# Binder design review: the loop and strand edge of a dodecin domain

A phenylalanine in a loop near the N-terminus marks this site on the dodecin domain-containing protein of Mesorhizobium alhagi. The structures and binding outcomes described here are computed predictions, not measurements.

Target sequence: MRWVHIFAPGRWGAGKQEDLMSVAKNTEITASGSTIEAAIGHGVDRATATLKNIKQVWVKEIVAKVDGGKISEYRVDMKITFVLDDA

Starting design, a 93-residue minibinder: SEEEEVEEEMEEKIKKAGPKAAKMLRGALEFFRSILRAGREFGYEVEVISENEILLLPKEEDAEYVTRVFVTIDGDEVTLTARFEPIRRKKNQ

Co-folded model of the target and the binder:
């Protein structure tokens, strides 16, 4: 999956197969999970349920909550780029 | 390796810490390891600078930035923040 970027979103894929459909928009999602990878996956799944034409996901911040010497939760803030449909 | 040296230093700090601080530092070590794993999972080359500073280097040849990652402890949370730095093709030491 080449559209998930950690922290420093590359211009990867920009201007290749992306067609001329449009204006891209960004929204932010926070998701959590038992691993960083799971938290990102949950955010992507949630975004897919409500947004169309998702192009990129950028991880902006990762927070680990520590409880009793172990991590109880990872919380990931991510920025989702999607393309607007002409309605 | 630098990664192993940093982990050894973190474990030494845990040994010297009081009970509450040791628990937090163990969580921070787990987070440190998770960051390294996740960075590699998503295709970054990972360079460890210290226990609270990591570089994520994109593998794309036309990448414009590297990410310098800072790890901080605040209460019961360990937070990772990032600074994007322009890539310099020729670096003076």
């Amino acid at each position: 999956m080449r559209w998930v970027h950690i922290f420093a979103p590359g211009r990867w894929g920009a201007g290749k197969q992306e067609d001329l459909m449009s204006v891209a928009k960004n929204t932010e999602i926070t998701a959590s999970g038992s691993t960083i990878e799971a938290a990102i996956g949950h955010g992507v799944d949630r975004a897919t349920a409500t947004l169309k034409n998702i192009k990129q996901v950028w991880v902006k911040e990762i927070v680990a909550k520590v409880d009793g010497g172990k991590i109880s939760e990872y919380r990931v803030d991510m920025k989702i780029t999607f393309v607007l449909d002409d309605a | 390796s630098e990664e192993e040296e940093v982990e050894e230093e973190m474990e030494e700090k845990i040994k010297k810490a009081g009970p509450k601080a040791a628990k937090m530092l163990r969580g921070a070590l787990e987070f440190f390891r998770s960051i390294l794993r996740a960075g590699r999972e998503f295709g970054y080359e990972v360079e460890v600078i210290s226990e609270n500073e990591i570089l994520l280097l994109p593998k794309e040849e036309d990448a414009e930035y590297v990410t310098r990652v800072f790890v901080t402890i605040d209460g019961d949370e360990v937070t990772l923040t990032a600074r994007f730095e322009p890539i310099r093709r020729k670096k003076n030491q």

That phenylalanine, target Phe7, initially lies against the binder's sheet. The binder's fourth strand pairs with the target strand running through Ile62, Ala64 and Val66, while its second helix covers target Ile36, Ile71 and Tyr74.

## Around the target's N-terminal loop

The first design carries p.Phe42Leu in the second helix and underperforms the start in silico by a wide margin. Binder Phe42 nestles among target Val4, Ile6, Glu37 and Ile40, whereas the leucine variant cannot be placed reliably. The smaller side chain probably fails to bridge the target's loop and helix, and phenylalanine stays.

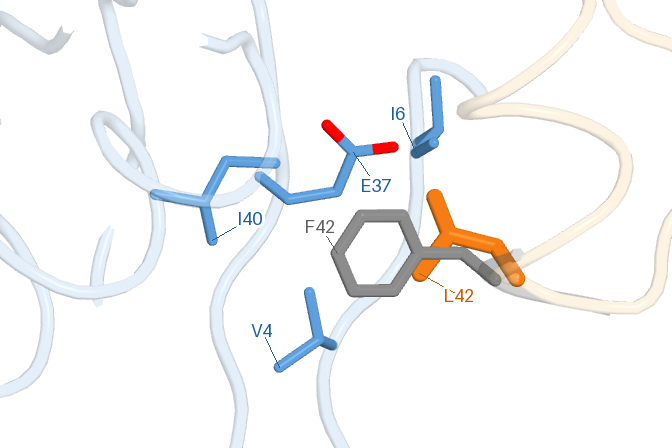
The p.Phe42Leu variant on the earlier pose, with the old side chain gray, the new one orange, and target Val4, Ile6, Glu37 and Ile40 blue. In every panel, a dashed line is a polar contact in that particular model; the text goes by what most predictions agree on, which may be fewer bonds.

With p.Leu56Pro in the second strand, the design severely underperforms the start in silico. Binder Leu56 rests against target Phe7, and no dependable pose emerges with proline. Lacking an amide hydrogen, proline may disrupt the sheet that supports this loop. Leucine is retained.

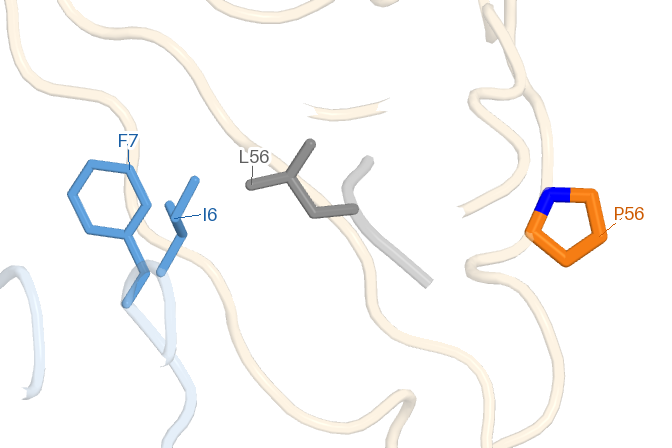
The p.Leu56Pro variant on the earlier pose, beside target Ile6 and Phe7.

In the fourth strand, p.Phe84Leu outperforms the start in silico and gives the best design so far. The phenylalanine touches target Phe7, Ala8 and Pro9, while leucine keeps only Ala8 and Pro9. The contacts do not explain the gain, though a smaller hydrophobic group may settle more easily beside the loop.

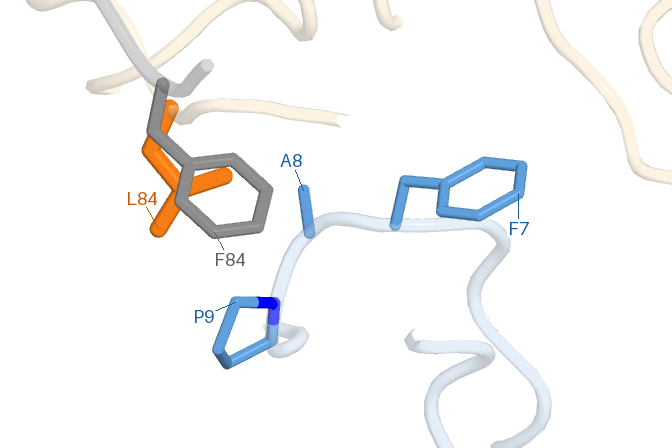
The p.Phe84Leu mutation with target Phe7, Ala8 and Pro9.

## Along the paired strands

Next door, p.Glu85Lys outperforms the best design so far in silico and is carried forward. Neither side chain makes lasting contact with the target, so the charge reversal presumably acts indirectly. Binder Phe42 and Tyr44 now reach target Phe7, the tyrosine also hydrogen bonding to its backbone. Meanwhile, binder Phe42, Leu56 and Asp76 lose their packing against target Val4, Ile6 and Lys65, respectively.

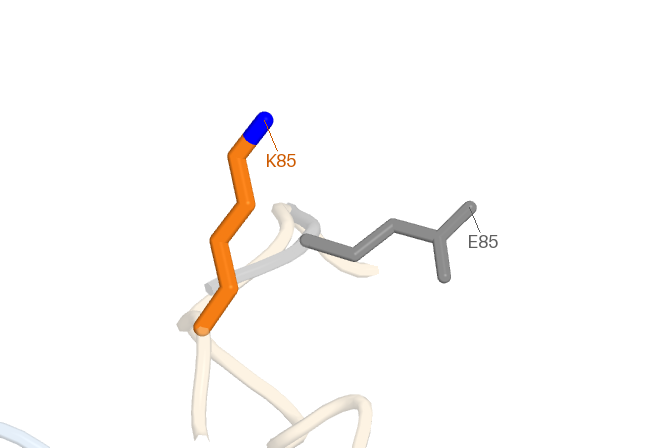
The p.Glu85Lys mutation, with the old binder laid onto the new pose and no target residue near enough to draw.

Combining p.Val78Asn and p.Pro86Ser, toward opposite ends of the fourth strand, yields a design that outperforms the best so far in silico. Both mutations are kept. Binder residue 78 shares a backbone hydrogen bond with target Val66 before and after, so the strand has already slid from its starting register, in which that partner is Ala64. Binder Ser86 replaces proline's nonpolar contact with target Pro9 by a hydrogen bond to its backbone.

Between the mutations, binder Thr79 gains target Val63 and Lys65, and binder Leu80 gains target Ala64, although binder Leu84 leaves target Glu61. The strands may fit more closely, but neither mutation can be credited alone.

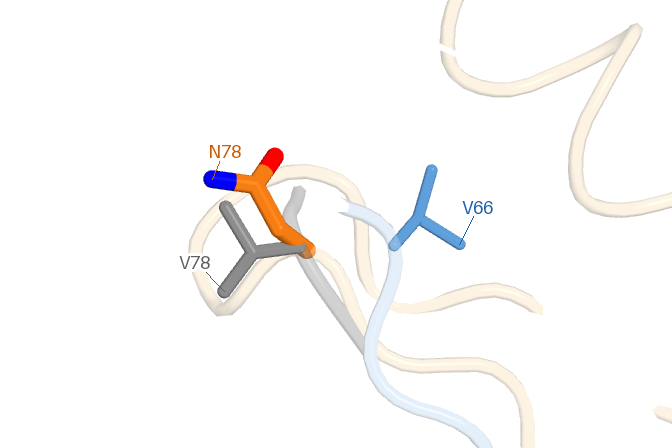
The p.Val78Asn mutation opposite target Val66.

Midway along this strand, p.Ala82Val underperforms in silico and is dropped. Valine preserves alanine's backbone hydrogen bond with target Ile62 and adds packing against it. However, binder Thr79 and Leu80 lose their recently gained contacts, suggesting that extra bulk here pushes the neighbouring stretch away.

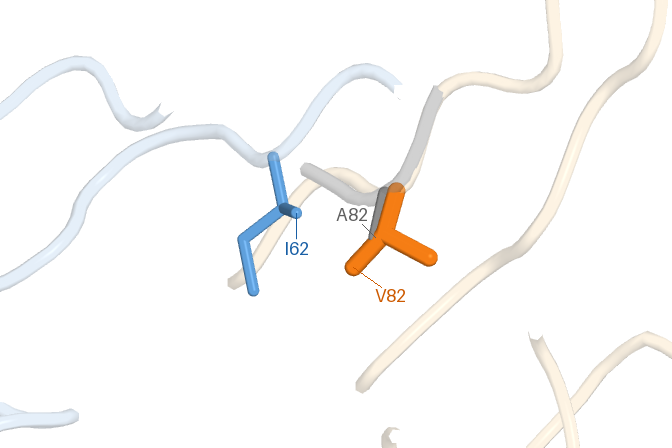
The p.Ala82Val mutation opposite target Ile62.

A design joining p.Gly27Val in the second helix with p.Asn78Leu in the fourth strand underperforms the best so far in silico. Binder Gly27 only grazes target Val66, Gly69 and Ile71, and valine presses against them. In exchange, binder Lys23 and Met24 part from target Gly68 and Val66, and binder Glu30 loses its hydrogen bond to target Ile71. Binder Leu78 keeps the backbone bond to target Val66. Valine may wedge the helix outward, but its effect is not isolated, and neither mutation is kept.

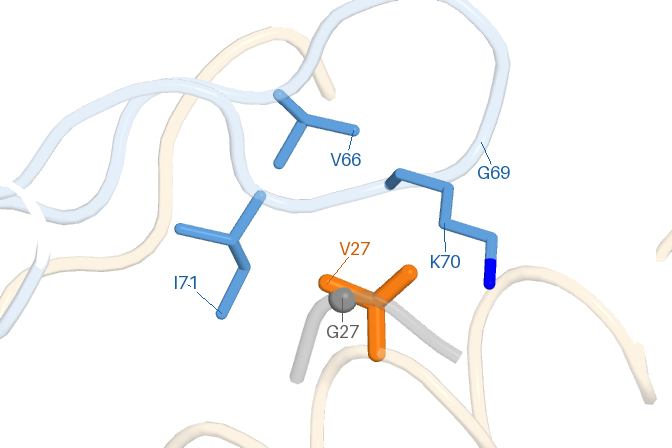
The p.Gly27Val mutation among target Val66, Gly69, Lys70 and Ile71.

The fourth-strand mutation p.Arg83Tyr roughly matches the best design so far in silico. Tyrosine lies against target Glu61 as arginine does, but gives up the salt bridge. That charge pair appears dispensable, though arginine stays.

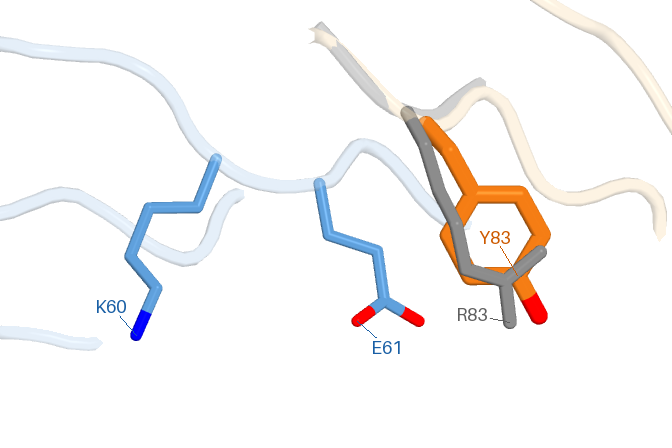
The p.Arg83Tyr mutation with target Lys60 and Glu61.

## Where helix meets helix

In the binder's second helix, p.Arg37Asn performs about level with the best design so far in silico and is not adopted. A hydrogen bond replaces the salt bridge to target Glu37, so a neutral polar partner seems sufficient.

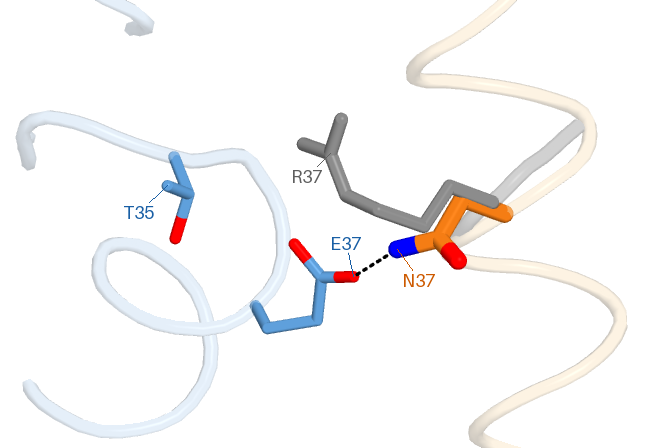
The binder's p.Arg37Asn mutation near target Thr35 and Glu37.

At the same position, p.Arg37Lys makes no appreciable difference in silico. Lysine conserves the positive charge and the salt bridge with target Glu37, again suggesting a tolerant position. Arginine remains.

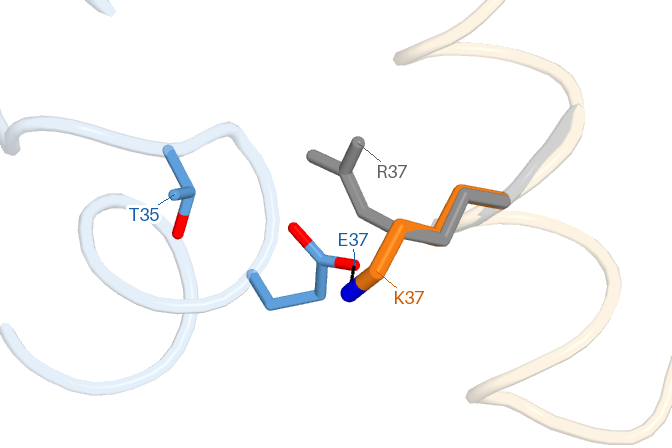
The binder's p.Arg37Lys mutation near target Thr35 and Glu37.

## The strand edge and its neighbouring loops

Together, p.Glu64Thr in a binder loop and p.Ala82Pro in the fourth strand underperform heavily in silico, and both are discarded. Binder residue 64 has no persistent target contact in either form. Residue 82 switches its backbone bond from target Ile62 to Ala64, while binder Asn78 and Met24 lose their hold on target Val66. Proline cannot donate a backbone hydrogen bond, making it the likelier cause of the disturbed pairing, although it is not tested alone.

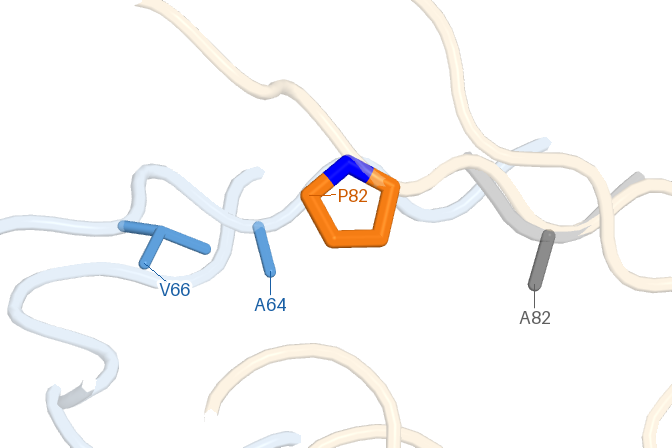
The p.Ala82Pro mutation with target Ala64 and Val66, the old binder laid onto the new pose.

The fourth-strand pair p.Asn78Ile and p.Leu84Glu greatly underperforms in silico and is set aside. In the best design so far, binder Leu84 sits among target Phe7, Val59, Lys60 and Ile62, with a backbone hydrogen bond to Lys60. The pose now shifts: glutamate lies by target Pro9 and Trp58, and binder Ile78 still touches target Val66 but bonds to the backbone of Ala64 instead. The cost of burying a charge in a largely hydrophobic pocket could explain the slip, though isoleucine may contribute.

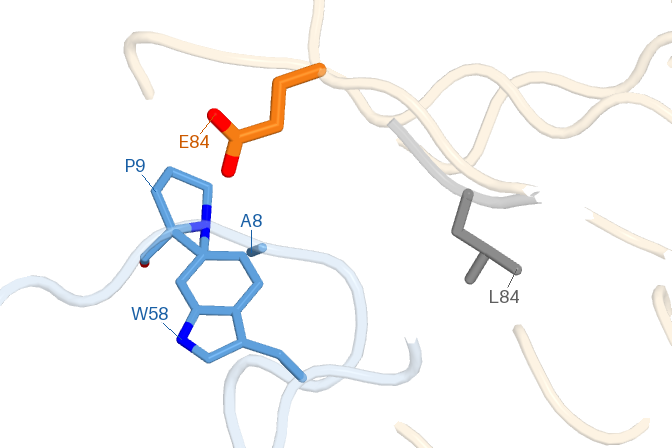
The p.Leu84Glu mutation with target Ala8, Pro9 and Trp58, the old binder laid onto the new pose.

In the loop after the second helix, p.Tyr44Trp is on a par with the best design so far in silico. Tyrosine touches target Ile6 and Phe7, and tryptophan only Ile6. Either aromatic ring seems adequate, and tyrosine stays.

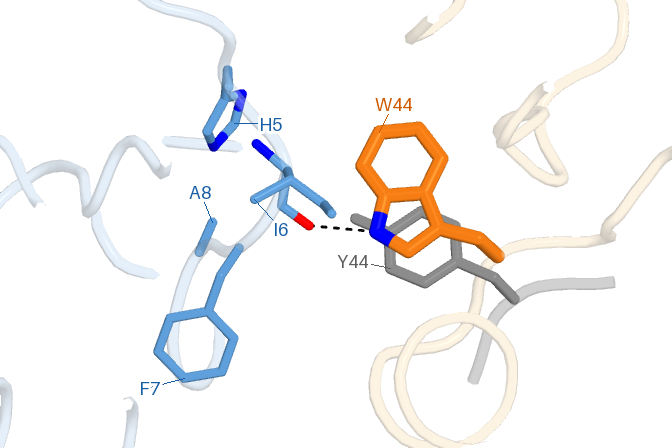
The p.Tyr44Trp mutation beside target His5, Ile6, Phe7 and Ala8.

## Helix and strand against the target's sheet

The second-helix mutation p.Glu30Gln leaves performance in silico essentially unchanged. Like glutamate, glutamine rests on target Ile71 and hydrogen bonds to its backbone, so the negative charge seems unnecessary. Glutamate is kept.

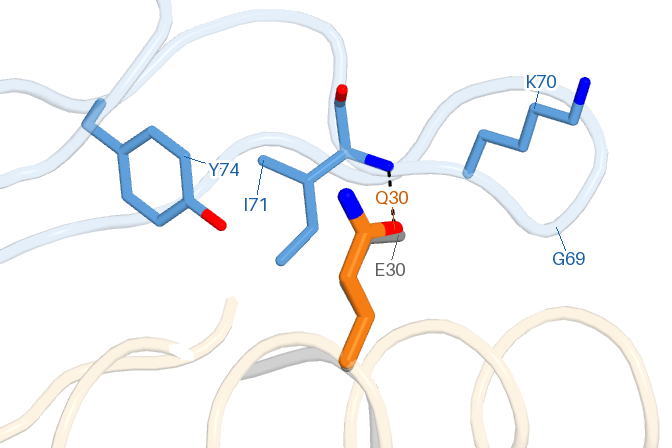
The p.Glu30Gln mutation with target Gly69, Lys70, Ile71 and Tyr74.

With p.Thr79Tyr and p.Ala82Ile in the fourth strand, the design underperforms in silico by a large margin, and neither is retained. Tyrosine keeps threonine's contacts with target Val63 and Lys65, while isoleucine adds packing to the backbone bond with target Ile62. Yet packing is lost between binder Leu80 and target Ala64, and between binder Leu84 and target Val59 and Lys60. Crowding at position 82 would fit the earlier valine result, but tyrosine may share responsibility.

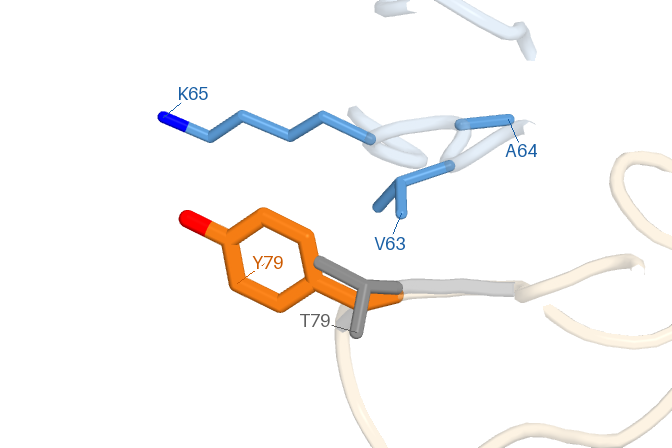
The p.Thr79Tyr mutation opposite target Val63, Ala64 and Lys65.

Pairing p.Lys59Leu in a binder loop with p.Leu84Gln in the fourth strand gives a design that underperforms in silico, and both are dropped. Binder residue 59 makes no lasting target contact before or after. Binder Gln84 still meets target Phe7 but gives up Val59, Lys60 and Ile62, including the backbone bond, and binder Tyr44 also leaves Phe7. A polar side chain probably suits this pocket poorly, as with glutamate, though the loop mutation could act indirectly.

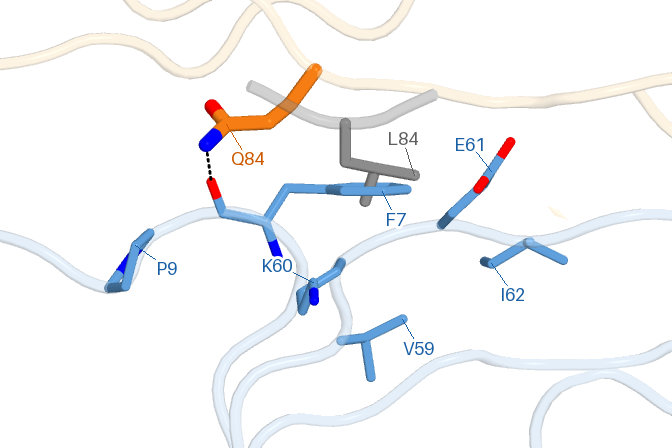
The p.Leu84Gln mutation with target Phe7, Pro9, Val59, Lys60, Glu61 and Ile62.

Reversing a second-helix charge with p.Glu30Lys roughly ties the best design so far in silico. Lysine lies against target Lys70 and Ile71 without glutamate's hydrogen bond, and binder Phe31 parts from Ile71. The hydrogen bond too appears dispensable, but glutamate remains.

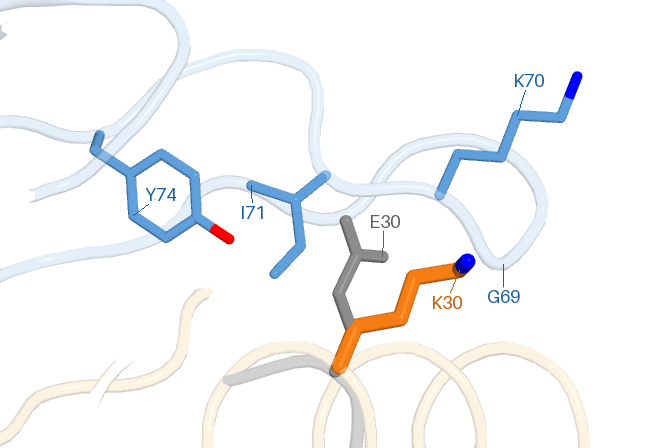
The p.Glu30Lys mutation with target Gly69, Lys70, Ile71 and Tyr74.

## The interface as a whole

The best design overall carries p.Val78Asn, p.Phe84Leu, p.Glu85Lys and p.Pro86Ser. It far outperforms the start in silico, and its interface is confidently predicted.

Final design: SEEEEVEEEMEEKIKKAGPKAAKMLRGALEFFRSILRAGREFGYEVEVISENEILLLPKEEDAEYVTRVFVTIDGDENTLTARLKSIRRKKNQ

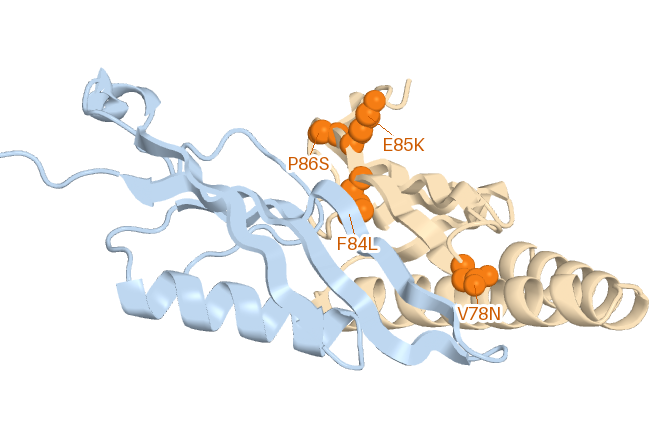
The final complex, with the target pale blue, the binder pale orange and the side chains that differ from the start as orange spheres.

The predictions favor a binder that extends the target's sheet, with backbone hydrogen bonds from binder residues 78, 80, 82 and 84 to target Val66, Ala64, Ile62 and Lys60. Along that strand they prefer a small alanine at 82, a hydrophobic leucine at 84 and lysine over glutamate at 85, with Asn78 and Ser86 favored as a pair. Around target Ile6 and Phe7, they favor keeping binder Phe42 and Leu56, with either tyrosine or tryptophan at 44. Binder positions 30, 37 and 83 tolerate the substitutions tried.

The predictions argue against shrinking binder Phe42 to leucine, placing proline at 56 or 82, and adding bulk at 82. On the evidence of paired mutations only, they also disfavor a polar or charged residue at 84 and a larger one in place of Gly27.